Designing a nanobody against an Actinomycetospora anti-anti-sigma factor

A lone tyrosine, the only aromatic residue in the site, sits in a loop at the end of an exposed β-strand on this Actinomycetospora anti-anti-sigma factor. Beside the strand runs a helix bearing both arginines and hydrophobic side chains. The binder is a 122-residue nanobody. All structures and outcomes here are computed, and none has been tested by experiment.

Target sequence: MDVHPRAVRIRMYGDLDAGAAPRLHRVLTDTIAQVVEGPRTSVVRMTIDLEAVDLLAAAGMTVLLRARGVAESHGLDWVVCVNPRGRRALTMAGLDGALLLRR

Starting binder: QVQLVESGGGSVQPGESLRLSCQASGRAKGIYPMAWYRQAPGKQRELVARIVSDKVFIYGDSAWGRFTISRDNTRNTVYLQMTSLNVEDTAVYYCNGERPLSPSSDRYESYWGRGTQVTVSS

A model of the two together, with the target as the first chain:
């Protein structure tokens, strides 16, 4: 009996700031709902691909934190990919452990 | 009254490419085609790809690395470029579009096309 992890990749460009935060929230919430409520759901990975994002502002970080909590409460694997500038921004905000830990 | 019309489906051999397109017709004011789903016989409908904005894209398992969604806002048309097709990609592909219920609302109405068949066989 084979179990294949289901995965979605959310790829983003541009800046994740206060203007983008409501749309980002909706996307993440809708994606998690689709994954959780699907029939015969198994453990699923969500990859948040931010490598093309140059500015990751506090509002965007807040949305990502909230979404990670929701995803983890449903047993979803959570992966965030950032470029070096995004990693530095998260580190400066003290959020690199909360958002980047794991794999 | 309002229709999303898919085109570009067809029969191809494994390894080949297809480009699907979807356009709103009729009184399509405010309806934006923005996603592709697919359904193979006996399987549930699954997300292939979605454009949330010009900066945010979602890809499902089946599309990652092989399919690209794009949109021409001038023509209000969404495309799905499919490469490296294999027999498991055989399905009816459905266009999905949305219309916000109000300018300040995050609520929306969802609209679907009739689908276009993609068949991959040797």
């Amino acid at each position: 009996m084979d179990v294949h992890p289901r995965a979605v990749r959310i790829r983003m460009y541009g800046d994740l700031d206060a203007g983008a935060a409501p749309r980002l929230h909706r996307v993440l919430t809708d994606t998690i709902a689709q994954v959780v409520e699907g029939p015969r759901t198994s453990v699923v990975r969500m990859t948040i691909d931010l490598e093309a994002v140059d500015l990751l502002a506090a509002a965007g970080m807040t949305v990502l934190l909230r979404a990670r909590g929701v995803a983890e409460s449903h047993g979803l694997d959570w992966v965030v990919c950032v470029n070096p500038r995004g990693r530095r921004a998260l580190t400066m905000a003290g959020l690199d452990g909360a958002l980047l830990l794991r794999r | 009254q309002v229709q999303l019309v898919e085109s570009g489906g067809g029969s191809v051999q494994p390894g080949e490419s297809l480009r699907l397109s979807c356009q709103a017709s009729g009184r399509a004011k405010g309806i934006y085609p923005m996603a592709w789903y697919r359904q193979a016989p006996g399987k549930q409908r699954e997300l292939v790809a979605r454009i949330v904005s010009d900066k945010v894209f979602i890809y499902g398992d089946s599309a990652w690395g092989r399919f690209t969604i794009s949109r021409d806002n001038t023509r209000n048309t969404v495309y799905l470029q499919m490469t490296s097709l294999n027999v498991e990609d055989t399905a009816v592909y459905y266009c999905n579009g949305e219309r916000p219920l109000s300018p300040s609302s995050d609520r929306y109405e969802s609209y679907w096309g009739r689908g276009t068949q993609v068949t991959v066989s040797s």

Numbering is sequential along each chain, without an antibody scheme. Initially, CDR2 and the adjoining framework pair with the target's strand edge: the backbones of binder K55, F57, Y59 and D61 hydrogen-bond to those of target Y13, R11, R9 and A7, respectively. Each trial mutates the working design, meaning the best binder so far.

1. Y108→W and S110→H alter CDR3, where Y108 grazes target R26 and S110 makes no lasting contact. With these mutations, we see tighter predicted binding. Neither new residue holds onto the target, but elsewhere binder R50 gains a hydrogen bond to target Q34 while binder V52 loosens from target V27. The benefit may be indirect and cannot be assigned to either mutation. Both are carried forward.

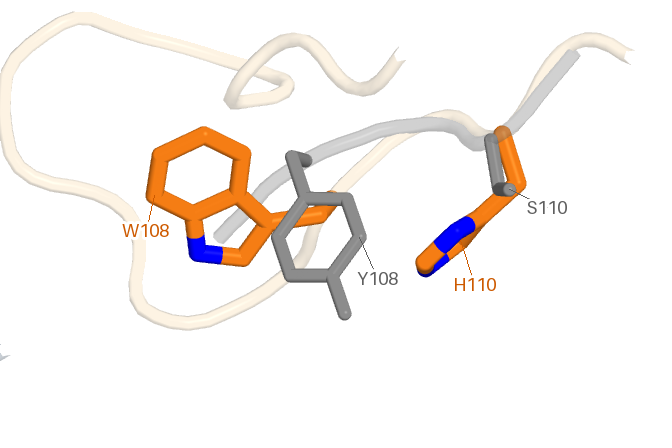
Y108→W and S110→H, with no target residue near enough to draw; close-ups show old side chains in gray, new ones in orange and target residues in blue. These views use one predicted model apiece and draw its polar contacts as dashes; the text follows the consensus of the predictions, so the two can differ.

2. K55→G, V56→I and F57→M change three consecutive CDR2 residues. K55 and F57 rest against target Y13, and V56 against target M12 and V27. Under these mutations, predicted binding is far worse. No reliable pose emerges. A flexible glycine and a lost aromatic ring could weaken the paired strand, though the effects are not separable.

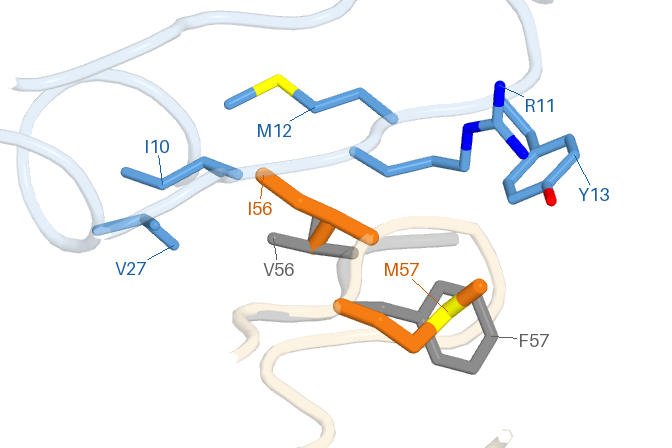
V56→I and F57→M overlaid on the earlier pose, with target I10, R11, M12, Y13 and V27.

3. R50→H replaces the CDR2 partner of target Q34, and E98→D shortens a CDR3 residue that brushes the same glutamine. The variant is expected to be less able to bind. It docks differently, with H50 against target V27 and D98 forming salt bridges to target R23 and R26. These attractive charge pairs apparently do not make up for the altered arrangement.

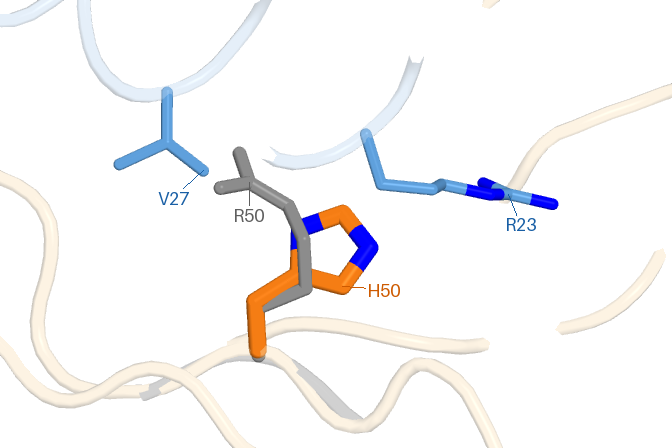
R50→H beside target R23 and V27, with the old binder overlaid on the new pose.

4. K55→F and Y59→M change residues whose backbones pair with target Y13 and R9; K55 also leans on the Y13 ring. Against the working design, this is predicted to be a far poorer binder. Both backbone bonds survive, but the pose shifts and F55 lies against target R23 instead. Binder R50 loses target Q34, and binder I58 loses target I10, suggesting that strand pairing alone cannot keep the binder well seated.

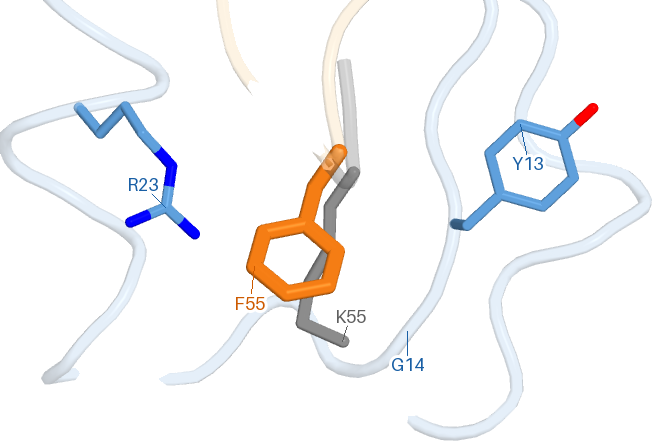
K55→F with target Y13, G14 and R23.

5. S53→D and Y59→K add charges to CDR2, where S53 now only skims target R23 and Y59 pairs with target R9. The prediction marks this pair as a heavy loss for binding. The binder finds no dependable placement. Aspartate might suit R23, whereas lysine could be repelled by R9, but neither is tested alone.

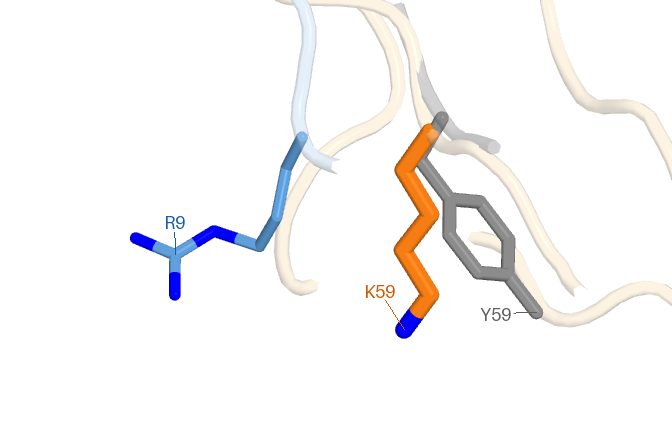
Y59→K overlaid on the earlier pose, with target R9.

6. V56→P, F57→L and Y59→L affect the packing on target M12, V27 and Y13 and the residues paired with target R11 and R9. If we introduce them, we see much looser predicted binding. The model cannot settle on a complex. Proline is a plausible culprit, since it lacks an amide hydrogen and distorts β-strands, although two aromatic rings also disappear.

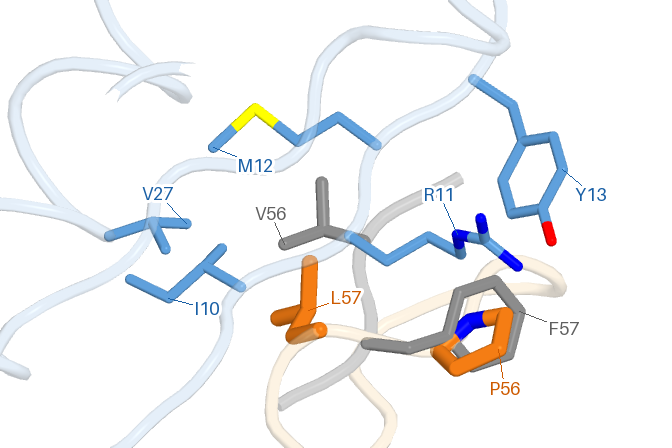
V56→P and F57→L overlaid on the earlier pose, with target I10, R11, M12, Y13 and V27.

7. Y59→R changes only the residue paired with target R9. Under this mutation, computed binding is far worse. No trustworthy pose remains. Although the original hydrogen bond uses the backbone, the side chain evidently matters: arginine probably brings unwelcome positive charge toward R9 and removes a ring that favors strand structure.

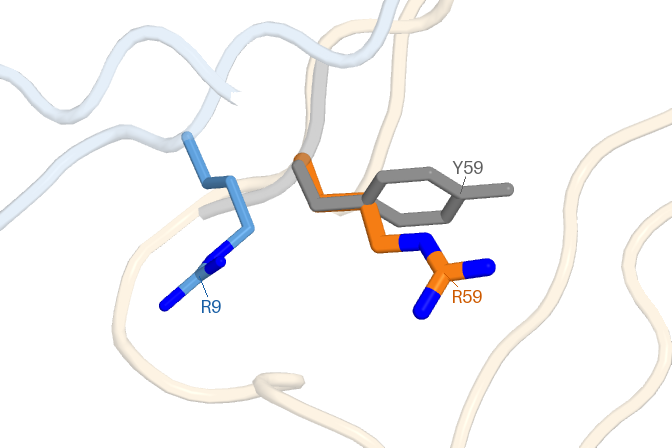
Y59→R overlaid on the earlier pose, with target R9.

8. F57→I and Y59→F alter the partners of target R11 and R9, the former also packing on target Y13. This variant is expected to bind about as well as the working design. Both backbone bonds persist and I57 still meets Y13, although binder R50 loses its bond to target Q34. Isoleucine and phenylalanine both suit strands, and the hydroxyl of Y59 seems dispensable. The pair is not adopted.

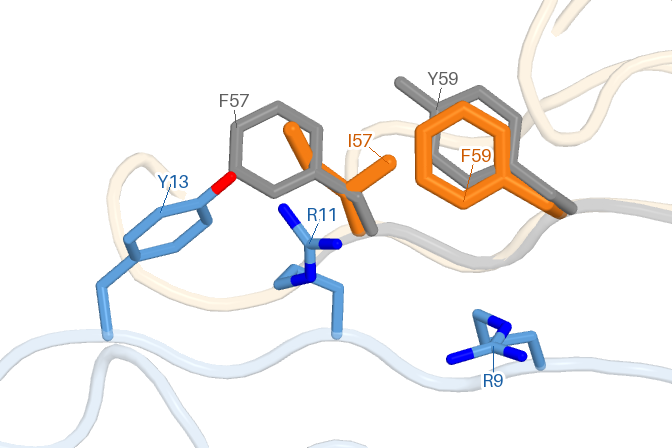
F57→I and Y59→F with target R9, R11 and Y13.

9. F57→M, now alone, replaces the ring lying against target Y13. Relative to the working design, it is predicted to give a poorer binder. Methionine keeps both that contact and the backbone bond to target R11, so the contacts do not explain the decline. Its flexible chain may support the strand less well than phenylalanine or isoleucine.

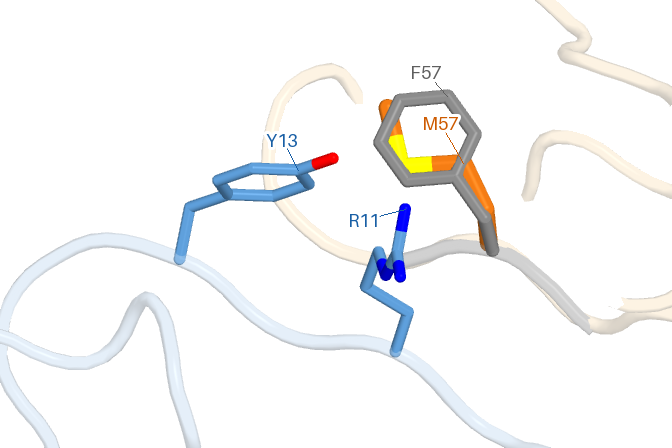
F57→M with target R11 and Y13.

10. K55→P, I58→V and Y59→F change the CDR2 residues that meet target Y13, I10 and R9, respectively. The modelled result is a major setback for binding. No convincing complex forms. Since F59 was tolerated in trial 8, suspicion falls on proline disrupting the backbone pairing, or on valine falling short of I10.

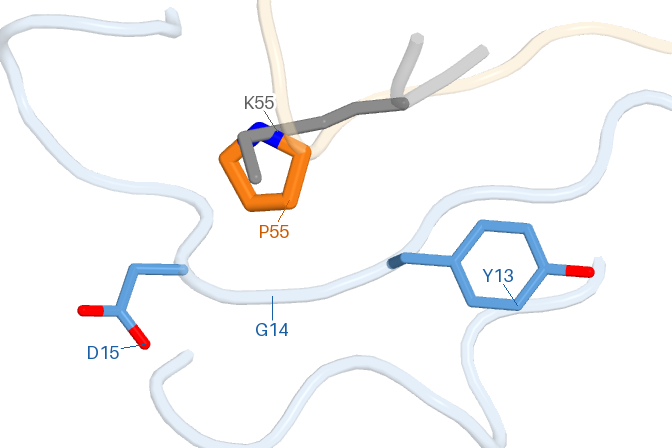
K55→P with target Y13, G14 and D15.

11. I58→Y enlarges the CDR2 side chain that packs against target I10. On introducing it, we see far looser predicted binding. The pose becomes uncertain. The space between the target's strand and helix probably accommodates a compact aliphatic group but not a long, polar-tipped ring.

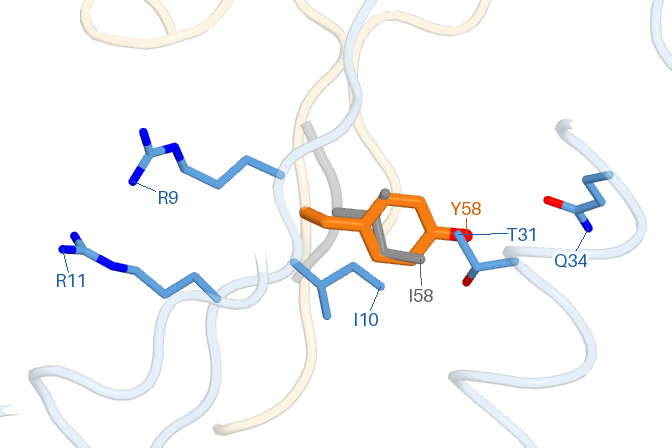
I58→Y overlaid on the earlier pose, with target R9, I10, R11, T31 and Q34.

12. K55→R keeps the positive charge on the residue that bonds to and packs against target Y13. Under this mutation, predicted binding is worse. The backbone bond remains, but the packing is lost. Lysine's slender chain may fit along the ring better than one ending in a broad guanidinium group.

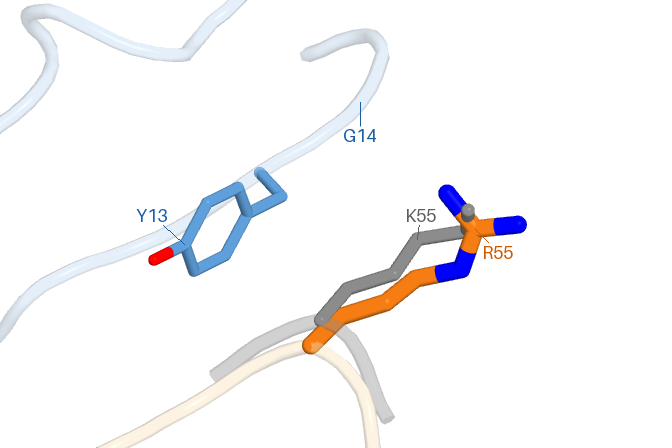
K55→R with target Y13 and G14.

13. W108→K revisits a CDR3 position that has no persistent contact with the target. The variant is expected to be better able to bind. Lysine makes no lasting contact either, so the interface offers no direct explanation; a soluble side chain may simply suit this loop better. K108 joins the working design.

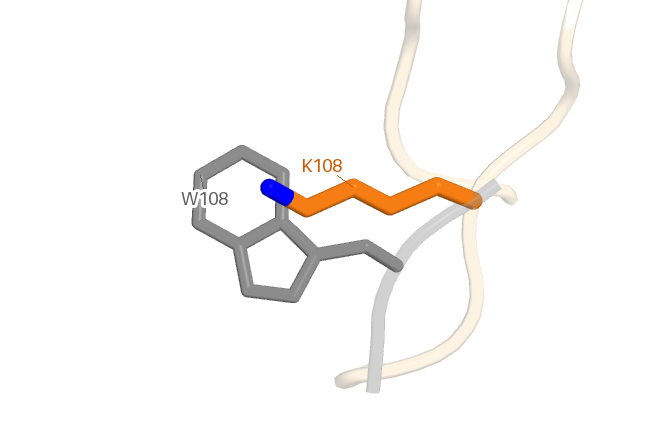
W108→K, with no target residue near enough to draw.

14. K55→Y places an aromatic ring where lysine lies along target Y13. Against the working design, it is predicted to leave a poorer binder. Both the backbone bond and the packing remain, so touching Y13 is not sufficient. Taken with trial 12, this suggests that lysine's particular combination of shape and charge matters.

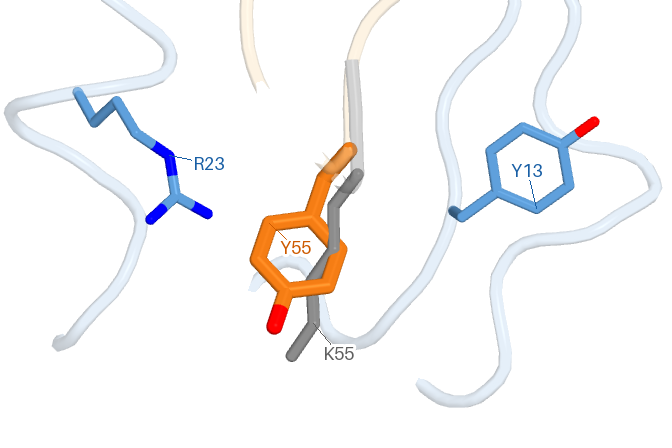
K55→Y with target Y13 and R23.

15. R50→K, V56→R and F57→S change residues that contact target Q34, V27, and R11 and Y13, respectively. The prediction counts this as a severe loss for binding. No pose can be assigned with confidence. Arginine at 56 would push charge into a hydrophobic patch near target R23, and serine would leave Y13 less covered; either could contribute.

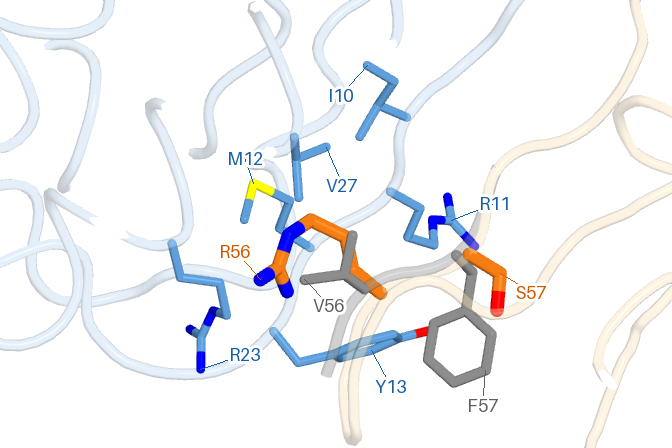
V56→R and F57→S overlaid on the earlier pose, with target I10, R11, M12, Y13, R23 and V27.

16. F57→D puts an acid in place of the ring that pairs with target R11 and packs on target Y13. If we make this change, we see much looser predicted binding. Yet D57 keeps those contacts and adds a salt bridge to R11 and a hydrogen bond to Y13, while binder K55 loses its packing on Y13. Aspartate's poor strand propensity and desolvation cost may outweigh the new polar bonds.

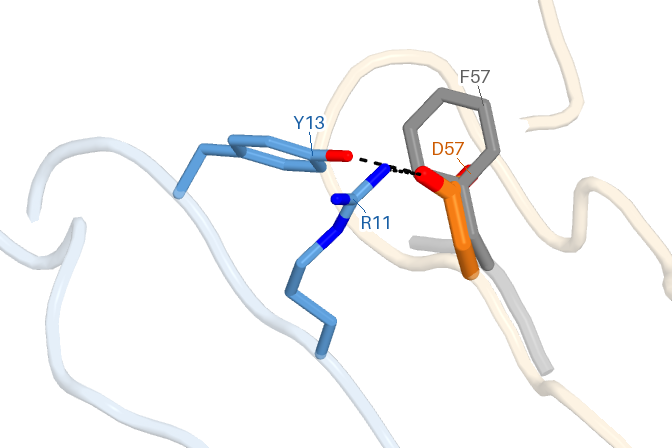
F57→D with target R11 and Y13.

17. Y59→R is tried again opposite target R9, this time with K108 in the binder. Under this mutation, computed binding is far worse. As in trial 7, no reliable pose appears, supporting the inference that arginine is ill suited to this part of the strand.

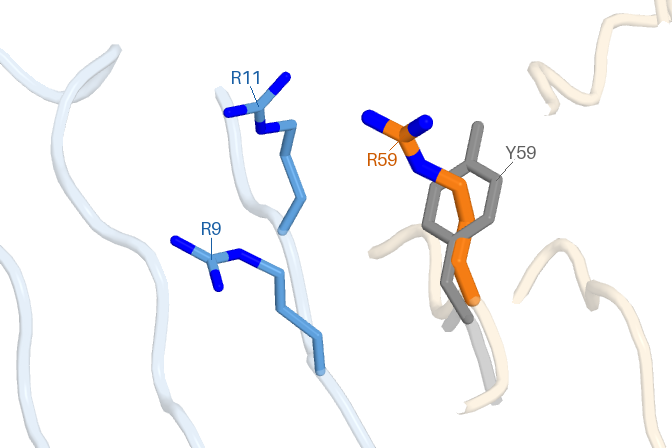
Y59→R overlaid on the earlier pose, with target R9 and R11.

18. R50→G, V52→D and F57→G alter CDR2, where R50 bonds to target Q34, V52 lightly touches target V27, and F57 meets target R11 and Y13. The variant is expected to be far less able to bind. Its placement is unresolved. The glycines probably loosen the strands and strip away contacts, while aspartate puts charge near a hydrophobic residue.

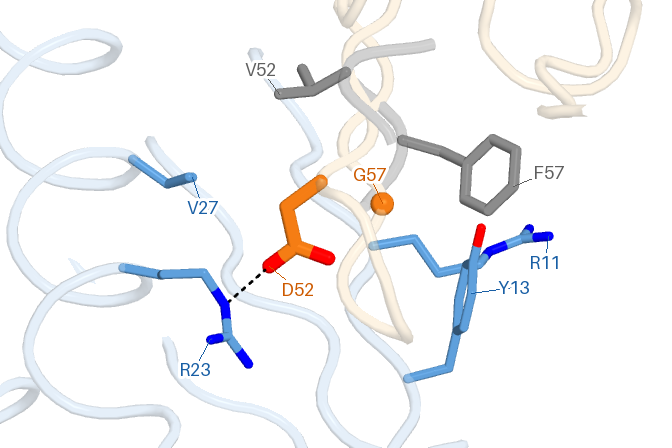
V52→D and F57→G with target R11, Y13, R23 and V27.

19. Y32→S in CDR1 and P100→R in CDR3 change residues without lasting target contacts, while V56→I extends a side chain now resting on target V27. Against the working design, these are predicted to give a better binder. I56 reaches target M12, R23 and V27, S32 stays clear, and R100 lies near the like charge of target R26. Fuller packing by I56 is a plausible cause, but it is not isolated, and it did not rescue trial 2. All three are kept.

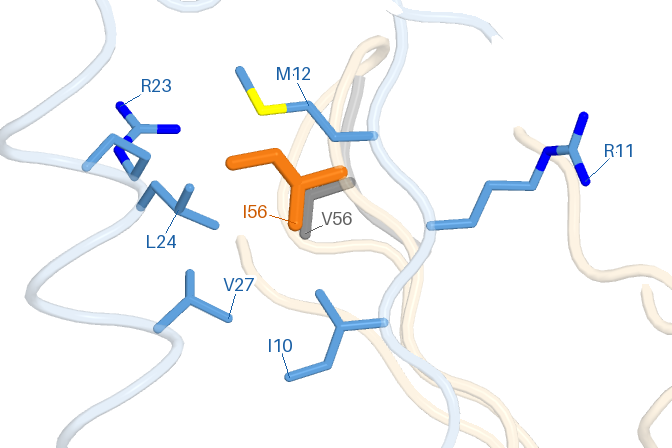
V56→I with target I10, R11, M12, R23, L24 and V27.

The design from trial 19 is the best overall, with a confidently modelled interface and far better predicted binding than the start. It carries Y32→S, V56→I, P100→R, Y108→K and S110→H.

Final binder: QVQLVESGGGSVQPGESLRLSCQASGRAKGISPMAWYRQAPGKQRELVARIVSDKIFIYGDSAWGRFTISRDNTRNTVYLQMTSLNVEDTAVYYCNGERRLSPSSDRKEHYWGRGTQVTVSS

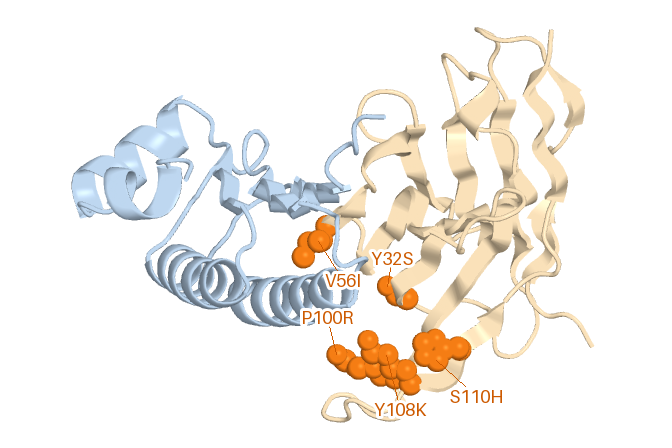
The final complex, with the target in pale blue, the binder in pale orange and side chains that differ from the start as orange spheres.

The predictions favor a binder that extends the target's β-sheet, pairing the backbones of binder positions 55, 57, 59 and 61 with target Y13, R11, R9 and A7. They prefer lysine at 55 and phenylalanine at 57 against target Y13, and an aromatic ring at 59; I57 with F59 is also tolerated. Compact hydrophobic residues at 52, 56 and 58 cover target I10, M12 and V27, while framework W64 lies against target R9 and R11. Lysine is favored over tryptophan at 108, though neither contacts the target steadily.

The predictions disfavor arginine at 59, tyrosine at 58, aspartate or methionine at 57, and arginine or tyrosine at 55. Glycine and proline in the pairing strand also appear unwise, although they occur only alongside other mutations. Salt bridges to the target's arginines bring no predicted gain in the variants that form them, so an intact, closely packed strand takes priority.